# Editing a minibinder against a bacterial DUF362 protein

The target is a bacterial protein containing DUF362, a domain of unknown function. The sequence used here may be just one domain of it.

Target sequence: MAQGDPSMPKKCTALIALPALKAHWLTGIGTVFKTYIMYSGNPSSYNEENSAKLGEIWNLPFVKGKTKLVLVDALYTLCDKGPQPDPRYKWAYNGLIAGTDPVAVETVSLQILNEKRKAMRGEPWPLSPPPLCVEAADKMYKLGTSQMKEIKIEHFGWKQDLLL

Starting 70-residue minibinder: MAKVIEVRDNVVIIKLDLDDDDSPEFEIEPPDGDIIRVRIVGNNEIELEPDDDDEDDPLKVKLRDDDDDD

Modelled complex:
Amino acid sequence: MAQGDPSMPKKCTALIALPALKAHWLTGIGTVFKTYIMYSGNPSSYNEENSAKLGEIWNLPFVKGKTKLVLVDALYTLCDKGPQPDPRYKWAYNGLIAGTDPVAVETVSLQILNEKRKAMRGEPWPLSPPPLCVEAADKMYKLGTSQMKEIKIEHFGWKQDLLL
Amino acid sequence: MAKVIEVRDNVVIIKLDLDDDDSPEFEIEPPDGDIIRVRIVGNNEIELEPDDDDEDDPLKVKLRDDDDDD
């Protein structure tokens, strides 16, 4: 059982979340909402209900409102299995995904994974398990939007292999 | 690539040509205006340098922890 340490965020006025973009055997996508799991005091309790409750951590009194930036590391990214590396499913996306709305960032990240999986298989290849934590973060924990139509996506830099 | 990338109510996808630039550097400006300098090292590592002028704002960077102590 992992041991959490909530004392660190209590001492901070600002946090930057820097998760790595990856598929995950338990959550479907194991990126933004797992960033702060070790701050919860009891990380293993968030594995329940297919990890749909991960967003709750972001509303803890000593975490809420402190995230200045979510910056997803999508340099060398895992599109299946996970969290352990698997060379069959890793690829150099060579990107970063930045935002202040953690749900919007995870939603865009999820779409990038879905597009990569579709390209590999030649047809839609949904994550298994479904990433229930994304919708829950939107609707239950009110952390942001999971609706692609509400998300303003901008691209900077190199224009090859965007996937989205 | 732009030198300063503004992050507001958008989601920004920043794509890098790591074959051409081994150590790209750029800056991100979140809504509070505290510039974060980003440097890519070795094509797969990210270094962050918060705004040096705000020494009293202790920023913490936490990547997802995959330790087996779960």

The site is built largely from strands. The binder's second strand runs between the target's Asn94–Ala98 and Lys152–Trp158 stretches, while its later strands cover a greasy patch including the target's Ile16, Leu18, Leu69 and Leu75.

All structures and outcomes here are computed, and none has been tested experimentally. Each step edits the working design, meaning the best binder so far, and is compared with it. Headings and edits always name binder residues.

## 1. Ile5 and Lys60

If we introduce p.Ile5Val and p.Lys60Arg, what we see is steady predicted binding. Valine still rests against the target's Phe156. Arg60 only grazes the target's Ala14, giving up lysine's contacts with Met8 and Cys12 and its backbone bond to Ile16, at no apparent cost. Neither edit is kept.

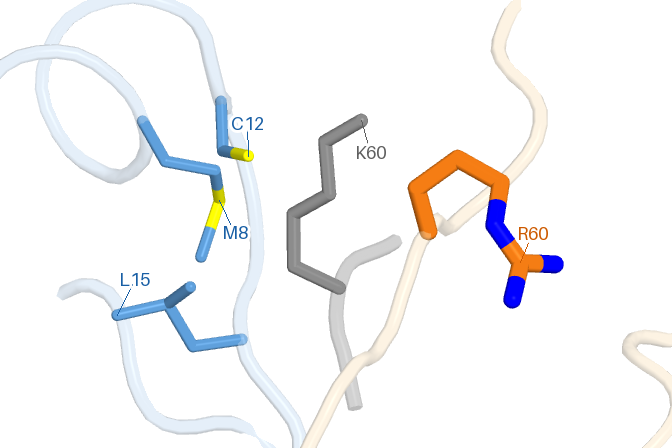
p.Lys60Arg near the target's Met8, Cys12 and Leu15, with the old side chain gray, the new one orange and target residues blue. Each close-up shows one of several predicted models, with close polar atoms joined by dashes; the description keeps to bonds found in a majority of the models.

## 2. Met1 and Lys15

With p.Met1Trp and p.Lys15Ser, the modelled binder grips the target about the same. Tryptophan leans more fully on the target's Gly157. Serine loses lysine's hydrogen bonds to the target backbone at Tyr93, Gln160 and Asp161, but retains the strand pairing with Phe156 and Trp158, which may matter more. The working design stays.

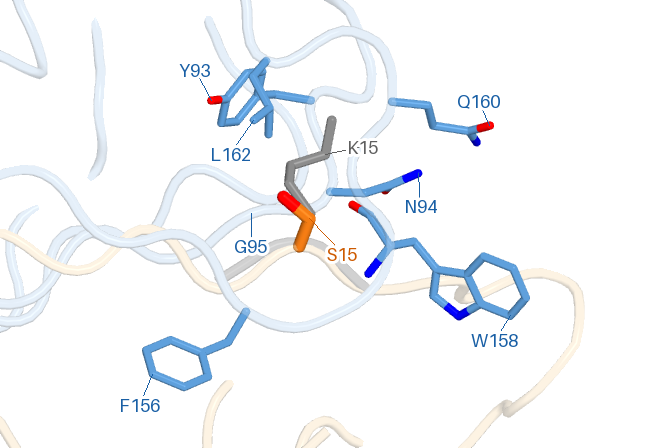
p.Lys15Ser beside the target's Tyr93, Phe156 and Trp158.

## 3. Ile5 and Ile46

Per the model, combining p.Ile5Leu and p.Ile46Lys probably impairs recognition of the target. Leu5 still meets the target's Phe156. Ile46 nestled among the target's Leu18, Asp73, Leu75 and Leu96, whereas lysine finds no lasting partner and the binder shifts. A charge in this mostly oily patch is the likelier culprit. Both edits are dropped.

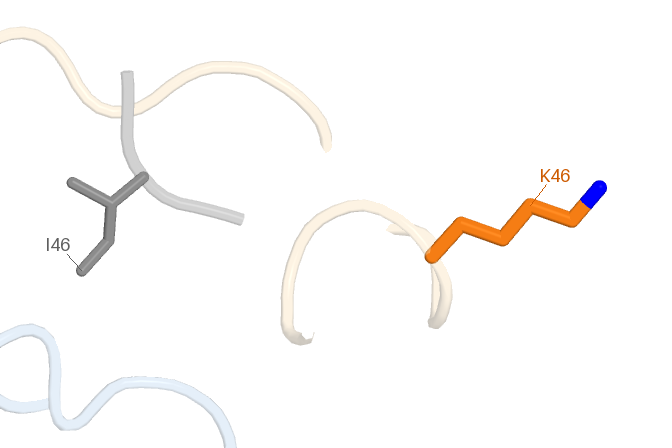
p.Ile46Lys, with the old binder laid onto the new pose and no target residue close enough to draw.

## 4. Lys60 and Asp66

If this binder receives p.Lys60Glu and p.Asp66Gly, it is expected to bind just as strongly. Glu60 keeps the backbone bond to the target's Ile16 and adds one to Ala14, while Gly66 lets go of the target's Pro83. Position 60 accepts either charge, so electrostatics there seem unimportant. Neither edit carries forward.

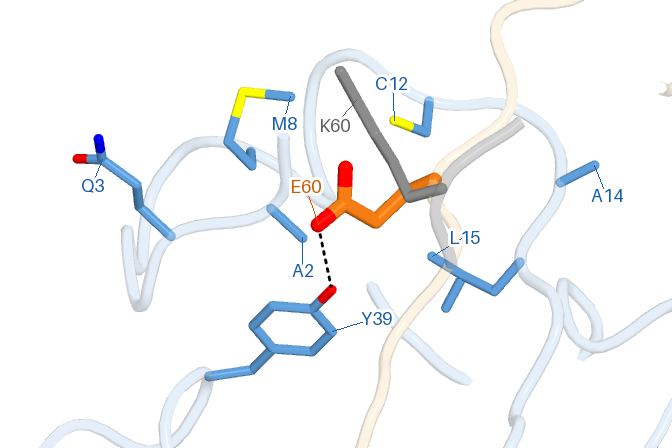
p.Lys60Glu near the target's Cys12, Ala14 and Leu15.

## 5. Pro31 and Leu63

With p.Pro31Phe and p.Leu63Glu, the predicted association seems to deteriorate sharply, leaving no reliable pose. Pro31 lay against the target's Thr100, and Leu63 against its Leu18. Replacing a rigid loop proline or putting a charge beside a leucine could each be responsible. The pair is discarded.

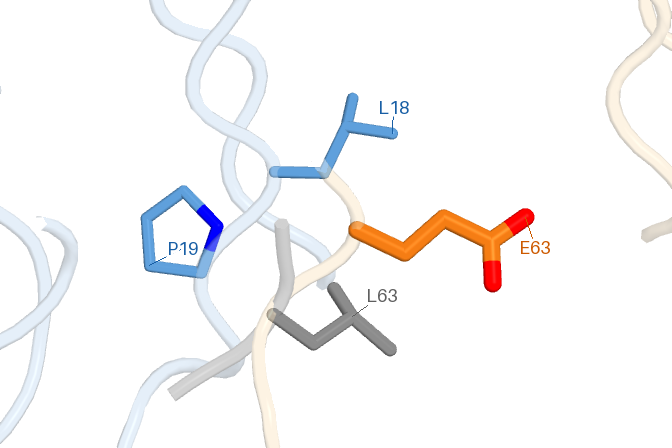
p.Leu63Glu beside the target's Leu18 and Pro19.

## 6. Asp57 and Asp66

Introduce p.Asp57Lys and p.Asp66Lys, and computed binding holds steady. The aspartates' hydrogen bond to the target's Thr13 and contact with its Pro83 disappear, and neither lysine settles on the target. Those loop contacts look dispensable. The working design is unchanged.

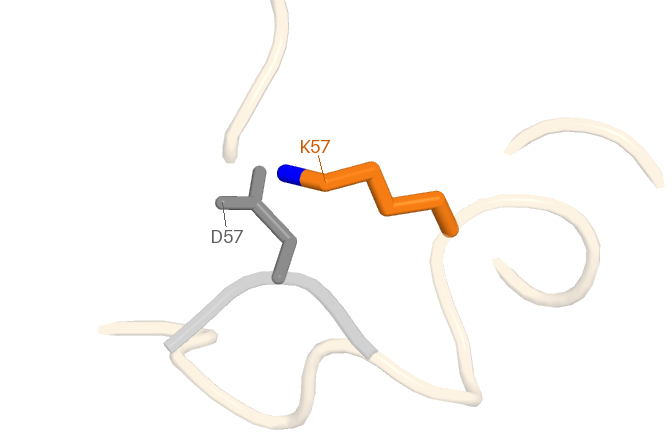
p.Asp57Lys, with the old binder overlaid on the new pose and no target residue near enough to show.

## 7. Leu16 and Asp57

With p.Leu16Ser and p.Asp57Tyr, the binder is predicted to grip the target worse. Ser16 preserves the backbone bond to the target's Asn94, while Tyr57 loses its Thr13. The binder's Ile28 and Ile46 also come away from the target's Leu71 and Leu18. Since step 6 lost the Thr13 bond harmlessly, looser packing is the more plausible cause. We keep neither edit.

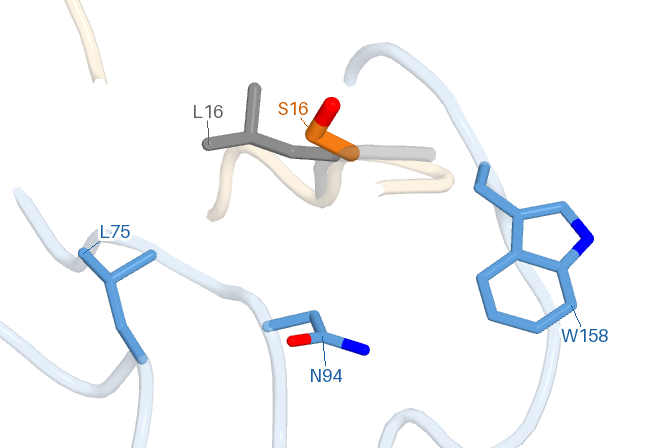
p.Leu16Ser near the target's Leu75, Asn94 and Trp158.

## 8. Phe26 and Val61

Per the model, p.Phe26Asp with p.Val61Ala probably impairs recognition severely, and the binder can no longer be placed with confidence. Phe26 covered the target's Leu96, and Val61 its Leu18. One hydrophobic contact turns charged and the other shrinks, which could disturb the interface or the binder's own fold. Both are rejected.

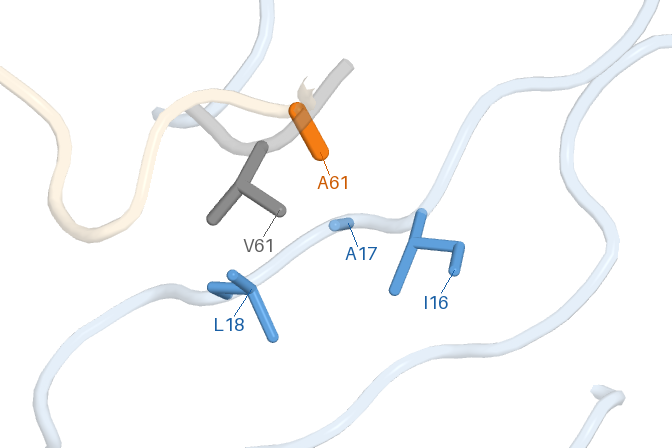
p.Val61Ala next to the target's Ile16, Ala17 and Leu18.

## 9. Leu16 and Ile36

Edited by p.Leu16Ser and p.Ile36Val, this binder is predicted to bind just as strongly. Ser16 again holds the backbone of the target's Asn94, and the smaller Val36 still reaches its Ile16 and Leu69. Serine is tolerated here, casting suspicion on Tyr57, or the combination, in step 7. The working design stands.

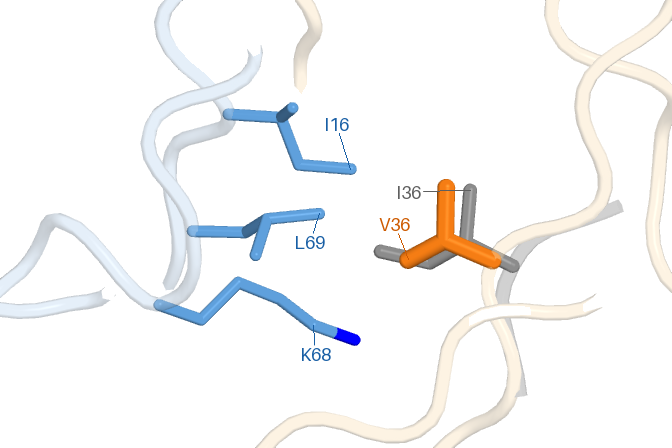
p.Ile36Val among the target's Ile16, Lys68 and Leu69.

## 10. Ile14 and Asp57

With p.Ile14Thr and p.Asp57Glu, the modelled association seems to deteriorate. Thr14 maintains the backbone bond to the target's Leu96, but Glu57 misses its Thr13. The binder's Ile46 and Leu48 lose the target's Leu18 and Ile16, respectively. That may explain the decline, though it does not identify the edit responsible. Neither is retained.

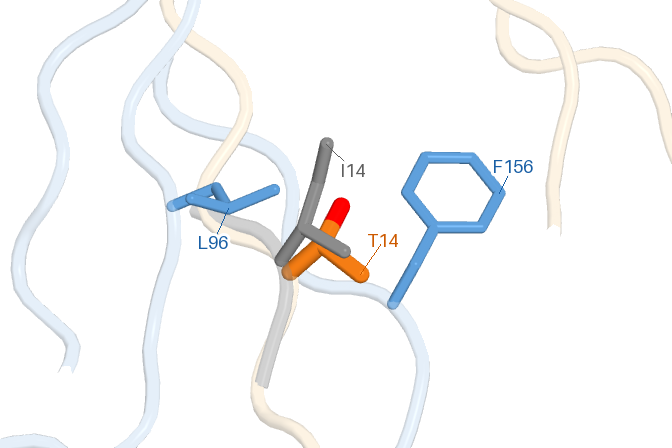
p.Ile14Thr near the target's Leu96 and Phe156.

## 11. Val11 and Asp66

If we introduce p.Val11Tyr and p.Asp66Thr, we see much looser predicted binding, with no trustworthy pose. Val11 filled a pocket formed by the target's Ala104, Val105, Val108 and Ile151 while pairing with the backbone of Lys152 and Glu154. Position 66 has already accepted glycine and lysine, so an oversized tyrosine is the likely problem. The edits are dropped.

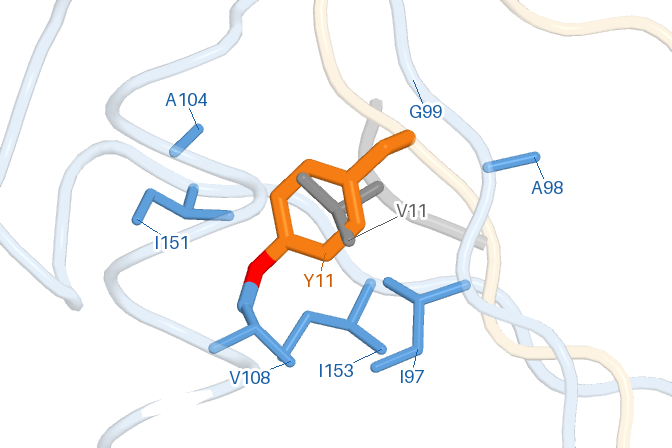
p.Val11Tyr among the target's Ala104, Val108, Ile151 and Ile153.

## 12. Ile46 and Arg64

With p.Ile46Gly and p.Arg64Phe, the modelled binder grips the target worse. Position 64 merely brushes the target, at Lys22 before and at Ala20 and Asp73 after. Glycine has no side chain to fill Ile46's leucine-lined spot, and the pose moves as in step 3. Both results suggest that position 46 needs hydrophobic bulk. Neither edit stays.

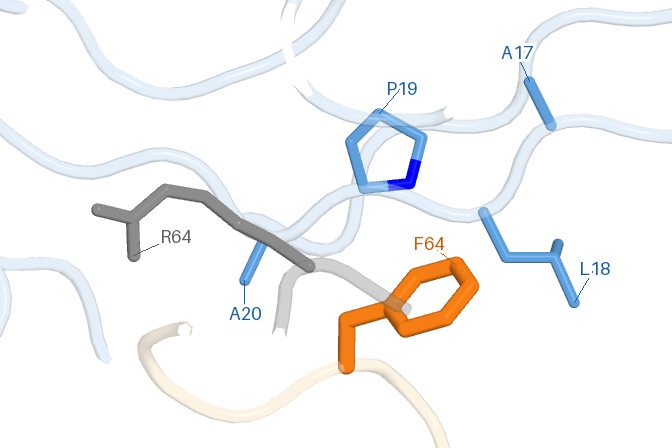
p.Arg64Phe near the target's Leu18, Pro19 and Ala20, with the old binder laid onto the new pose.

## 13. Asp57 and Pro58

Per the model, pairing p.Asp57Lys with p.Pro58Val probably enhances recognition of the target. Pro58 only skimmed the target's Cys12 and Ala14, whereas valine sits against its Ala14 and Ile16. Lys57 now pairs backbone to backbone with the target's Thr13 and Ala14, and the binder's Leu59 also bonds to Ala14.

Proline lacks a backbone NH and often disrupts strands, so removing it plausibly lets this edge zip onto the target. Lys57 brought no gain in step 6, pointing to valine or the combination. Both edits enter the working design.

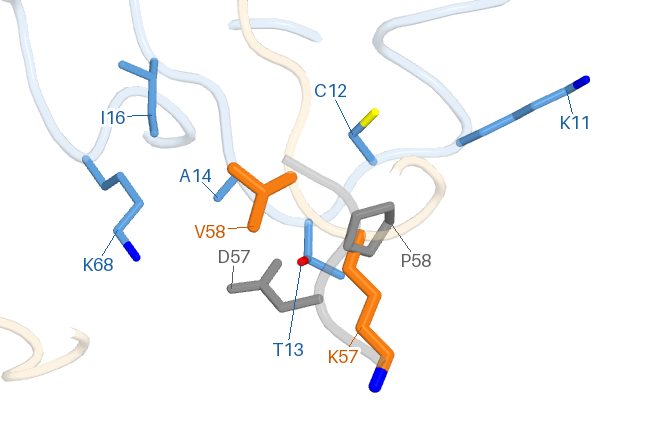
p.Asp57Lys and p.Pro58Val along the target's Cys12, Thr13, Ala14 and Ile16.

## 14. Lys15 and Leu59

If this binder takes p.Lys15Phe and p.Leu59Tyr, it is expected to bind just as strongly. Phe15 gives up lysine's side-chain hydrogen bonds but lies among the target's Tyr93, His155, Trp158 and Leu162, where nonpolar contact may compensate. Tyr59 loses the target's Leu15 and Tyr39 yet preserves the backbone pairing with Ala14 and Ile16. Neither is adopted.

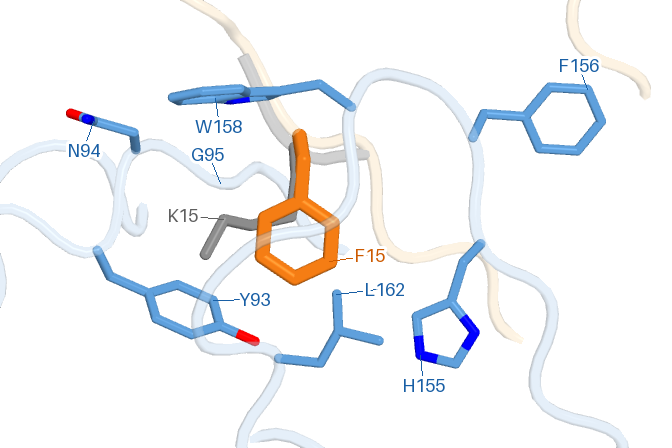
p.Lys15Phe among the target's Tyr93, His155, Trp158 and Leu162.

## 15. Ile14 and Val58

With p.Ile14Leu and p.Val58His, the predicted association seems to deteriorate. Leu14 keeps its backbone bond but trades side-chain contact with the target's Leu96 for Phe156. His58 loses valine's hold on the target's Ala14 and Ile16, and the binder's Lys57 comes unpaired. Histidine, more polar and less suited to strands, may be fraying this edge. The working design remains.

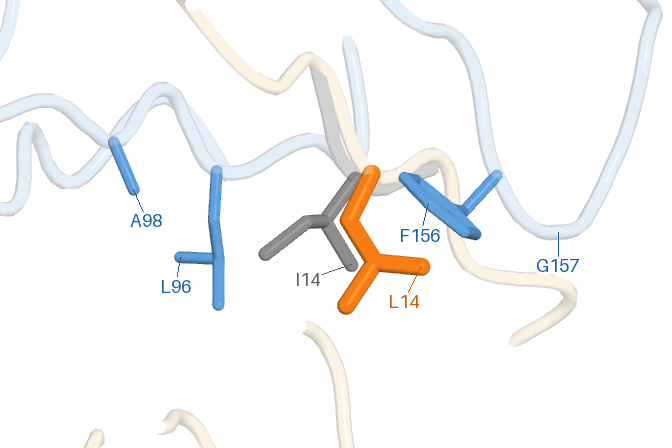
p.Ile14Leu near the target's Leu96, Ala98 and Phe156.

## 16. Ile14 and Asp70

Introduce p.Ile14Thr and p.Asp70Asn, and we see steady computed binding. Thr14 loses side-chain contact with the target's Leu96 but keeps the backbone bond. In the working design, Asp70 forms a salt bridge with the target's Lys34 and touches Trp25, Leu26 and Asn47. Neutral asparagine instead touches the target's Met1 and makes a backbone hydrogen bond to Asn47, so the bridge appears optional. Neither edit is kept.

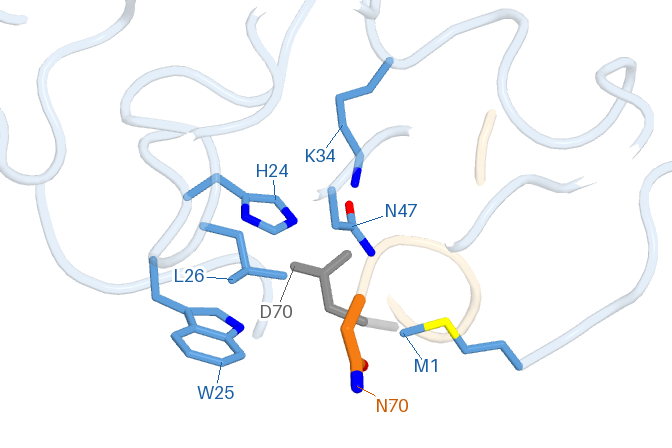
p.Asp70Asn near the target's Met1, Leu26, Lys34 and Asn47.

## 17. Asp56 and Leu63

With p.Asp56Lys and p.Leu63Ser, the binder is predicted to grip about the same. Position 56 stays on the fringe, near the target's Thr13. Ser63 exchanges leucine's contact with the target's Lys34 for a backbone bond to Leu18 and a touch on Pro19. Position 63 therefore need not be hydrophobic in this design. The edits are set aside.

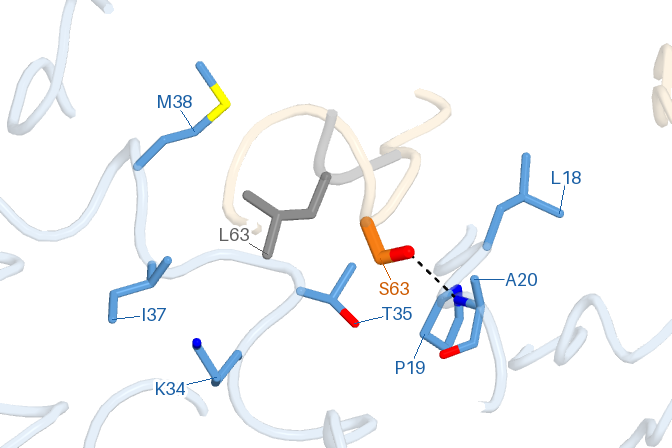
p.Leu63Ser near the target's Leu18, Pro19 and Lys34.

## 18. Lys60 and Asp70

Per the model, p.Lys60Val with p.Asp70Asn probably enhances recognition of the target. Lys60 had only glancing contact with the target's Ile16 and Leu18, while valine fits against both. The binder's Ile46 and Leu48 also gain the target's Leu18 and Leu71. Asn70 again swaps the salt bridge for a backbone bond to the target's Asn47.

Asn70 gave no gain in step 16, and charged replacements at position 60 gave none earlier. A nonpolar, strand-favoring valine is thus the likelier contributor, though it is never tested alone. Both edits join the working design.

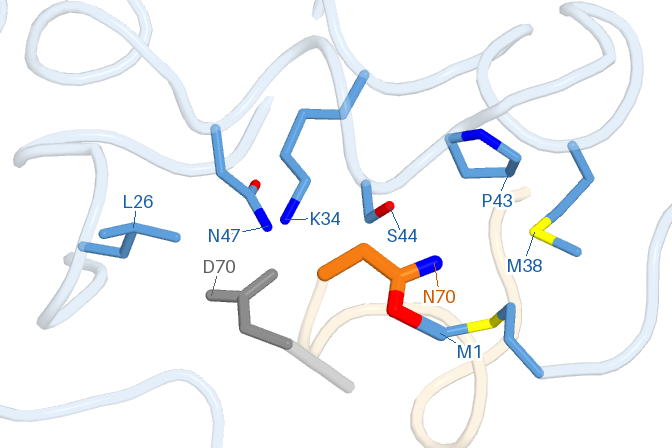
p.Asp70Asn near the target's Leu26, Lys34 and Asn47.

## 19. Lys15 and Asp66

Edited by p.Lys15Leu and p.Asp66Lys, this binder is expected to bind just as strongly. Leu15 cannot form lysine's side-chain hydrogen bonds, but still contacts the target's Tyr93, Trp158 and Leu162 and preserves the strand pairing. Position 66 has no stable target partner before or after. Neither edit carries forward.

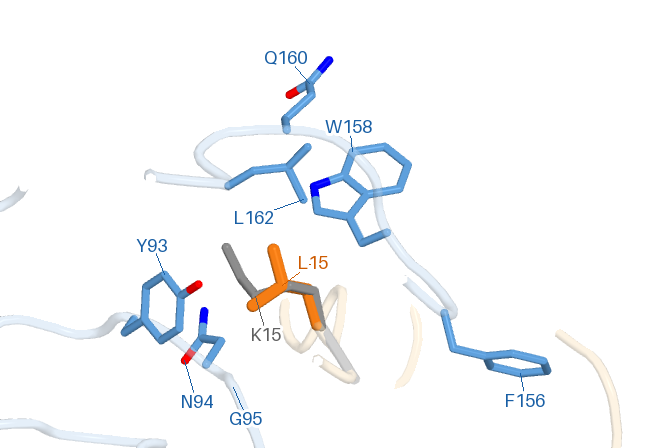
p.Lys15Leu beside the target's Tyr93, Trp158 and Leu162.

## What this target wants

The best design comes from step 18 and carries p.Asp57Lys, p.Pro58Val, p.Lys60Val and p.Asp70Asn. It is predicted to bind better than the start, with a confidently modelled interface.

Final sequence: MAKVIEVRDNVVIIKLDLDDDDSPEFEIEPPDGDIIRVRIVGNNEIELEPDDDDEDKVLVVKLRDDDDDN

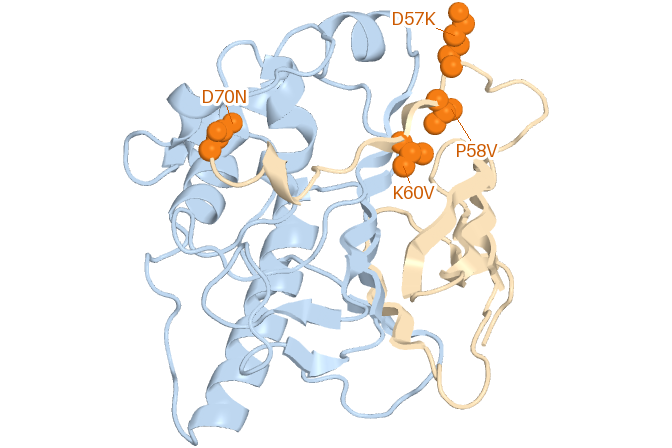
The whole final complex, with the target pale blue, the binder pale orange and side chains that differ from the start shown as orange spheres.

The predictions favor backbone pairing in two places. Binder residues 11–16 pair with the target's Asn94–Ala98 and Lys152–Trp158 stretches, and binder residues 57–61 with its Thr13–Leu18. Along the latter edge, valines at binder positions 58 and 60 suit the target's Ile16 and Leu18.

They also favor a compact hydrophobic side chain at binder position 11 and a substantial one at 46, with Phe26 and Val61 best left nonpolar and full-sized. Binder positions 15 and 66 accept varied chemistry, and position 70 can do without its charge.

Since every edit came paired, the warnings are inferences: avoid a large ring at binder position 11, lysine or glycine at 46, proline or histidine at 58, tyrosine or glutamate at 57, and Phe31 together with Glu63.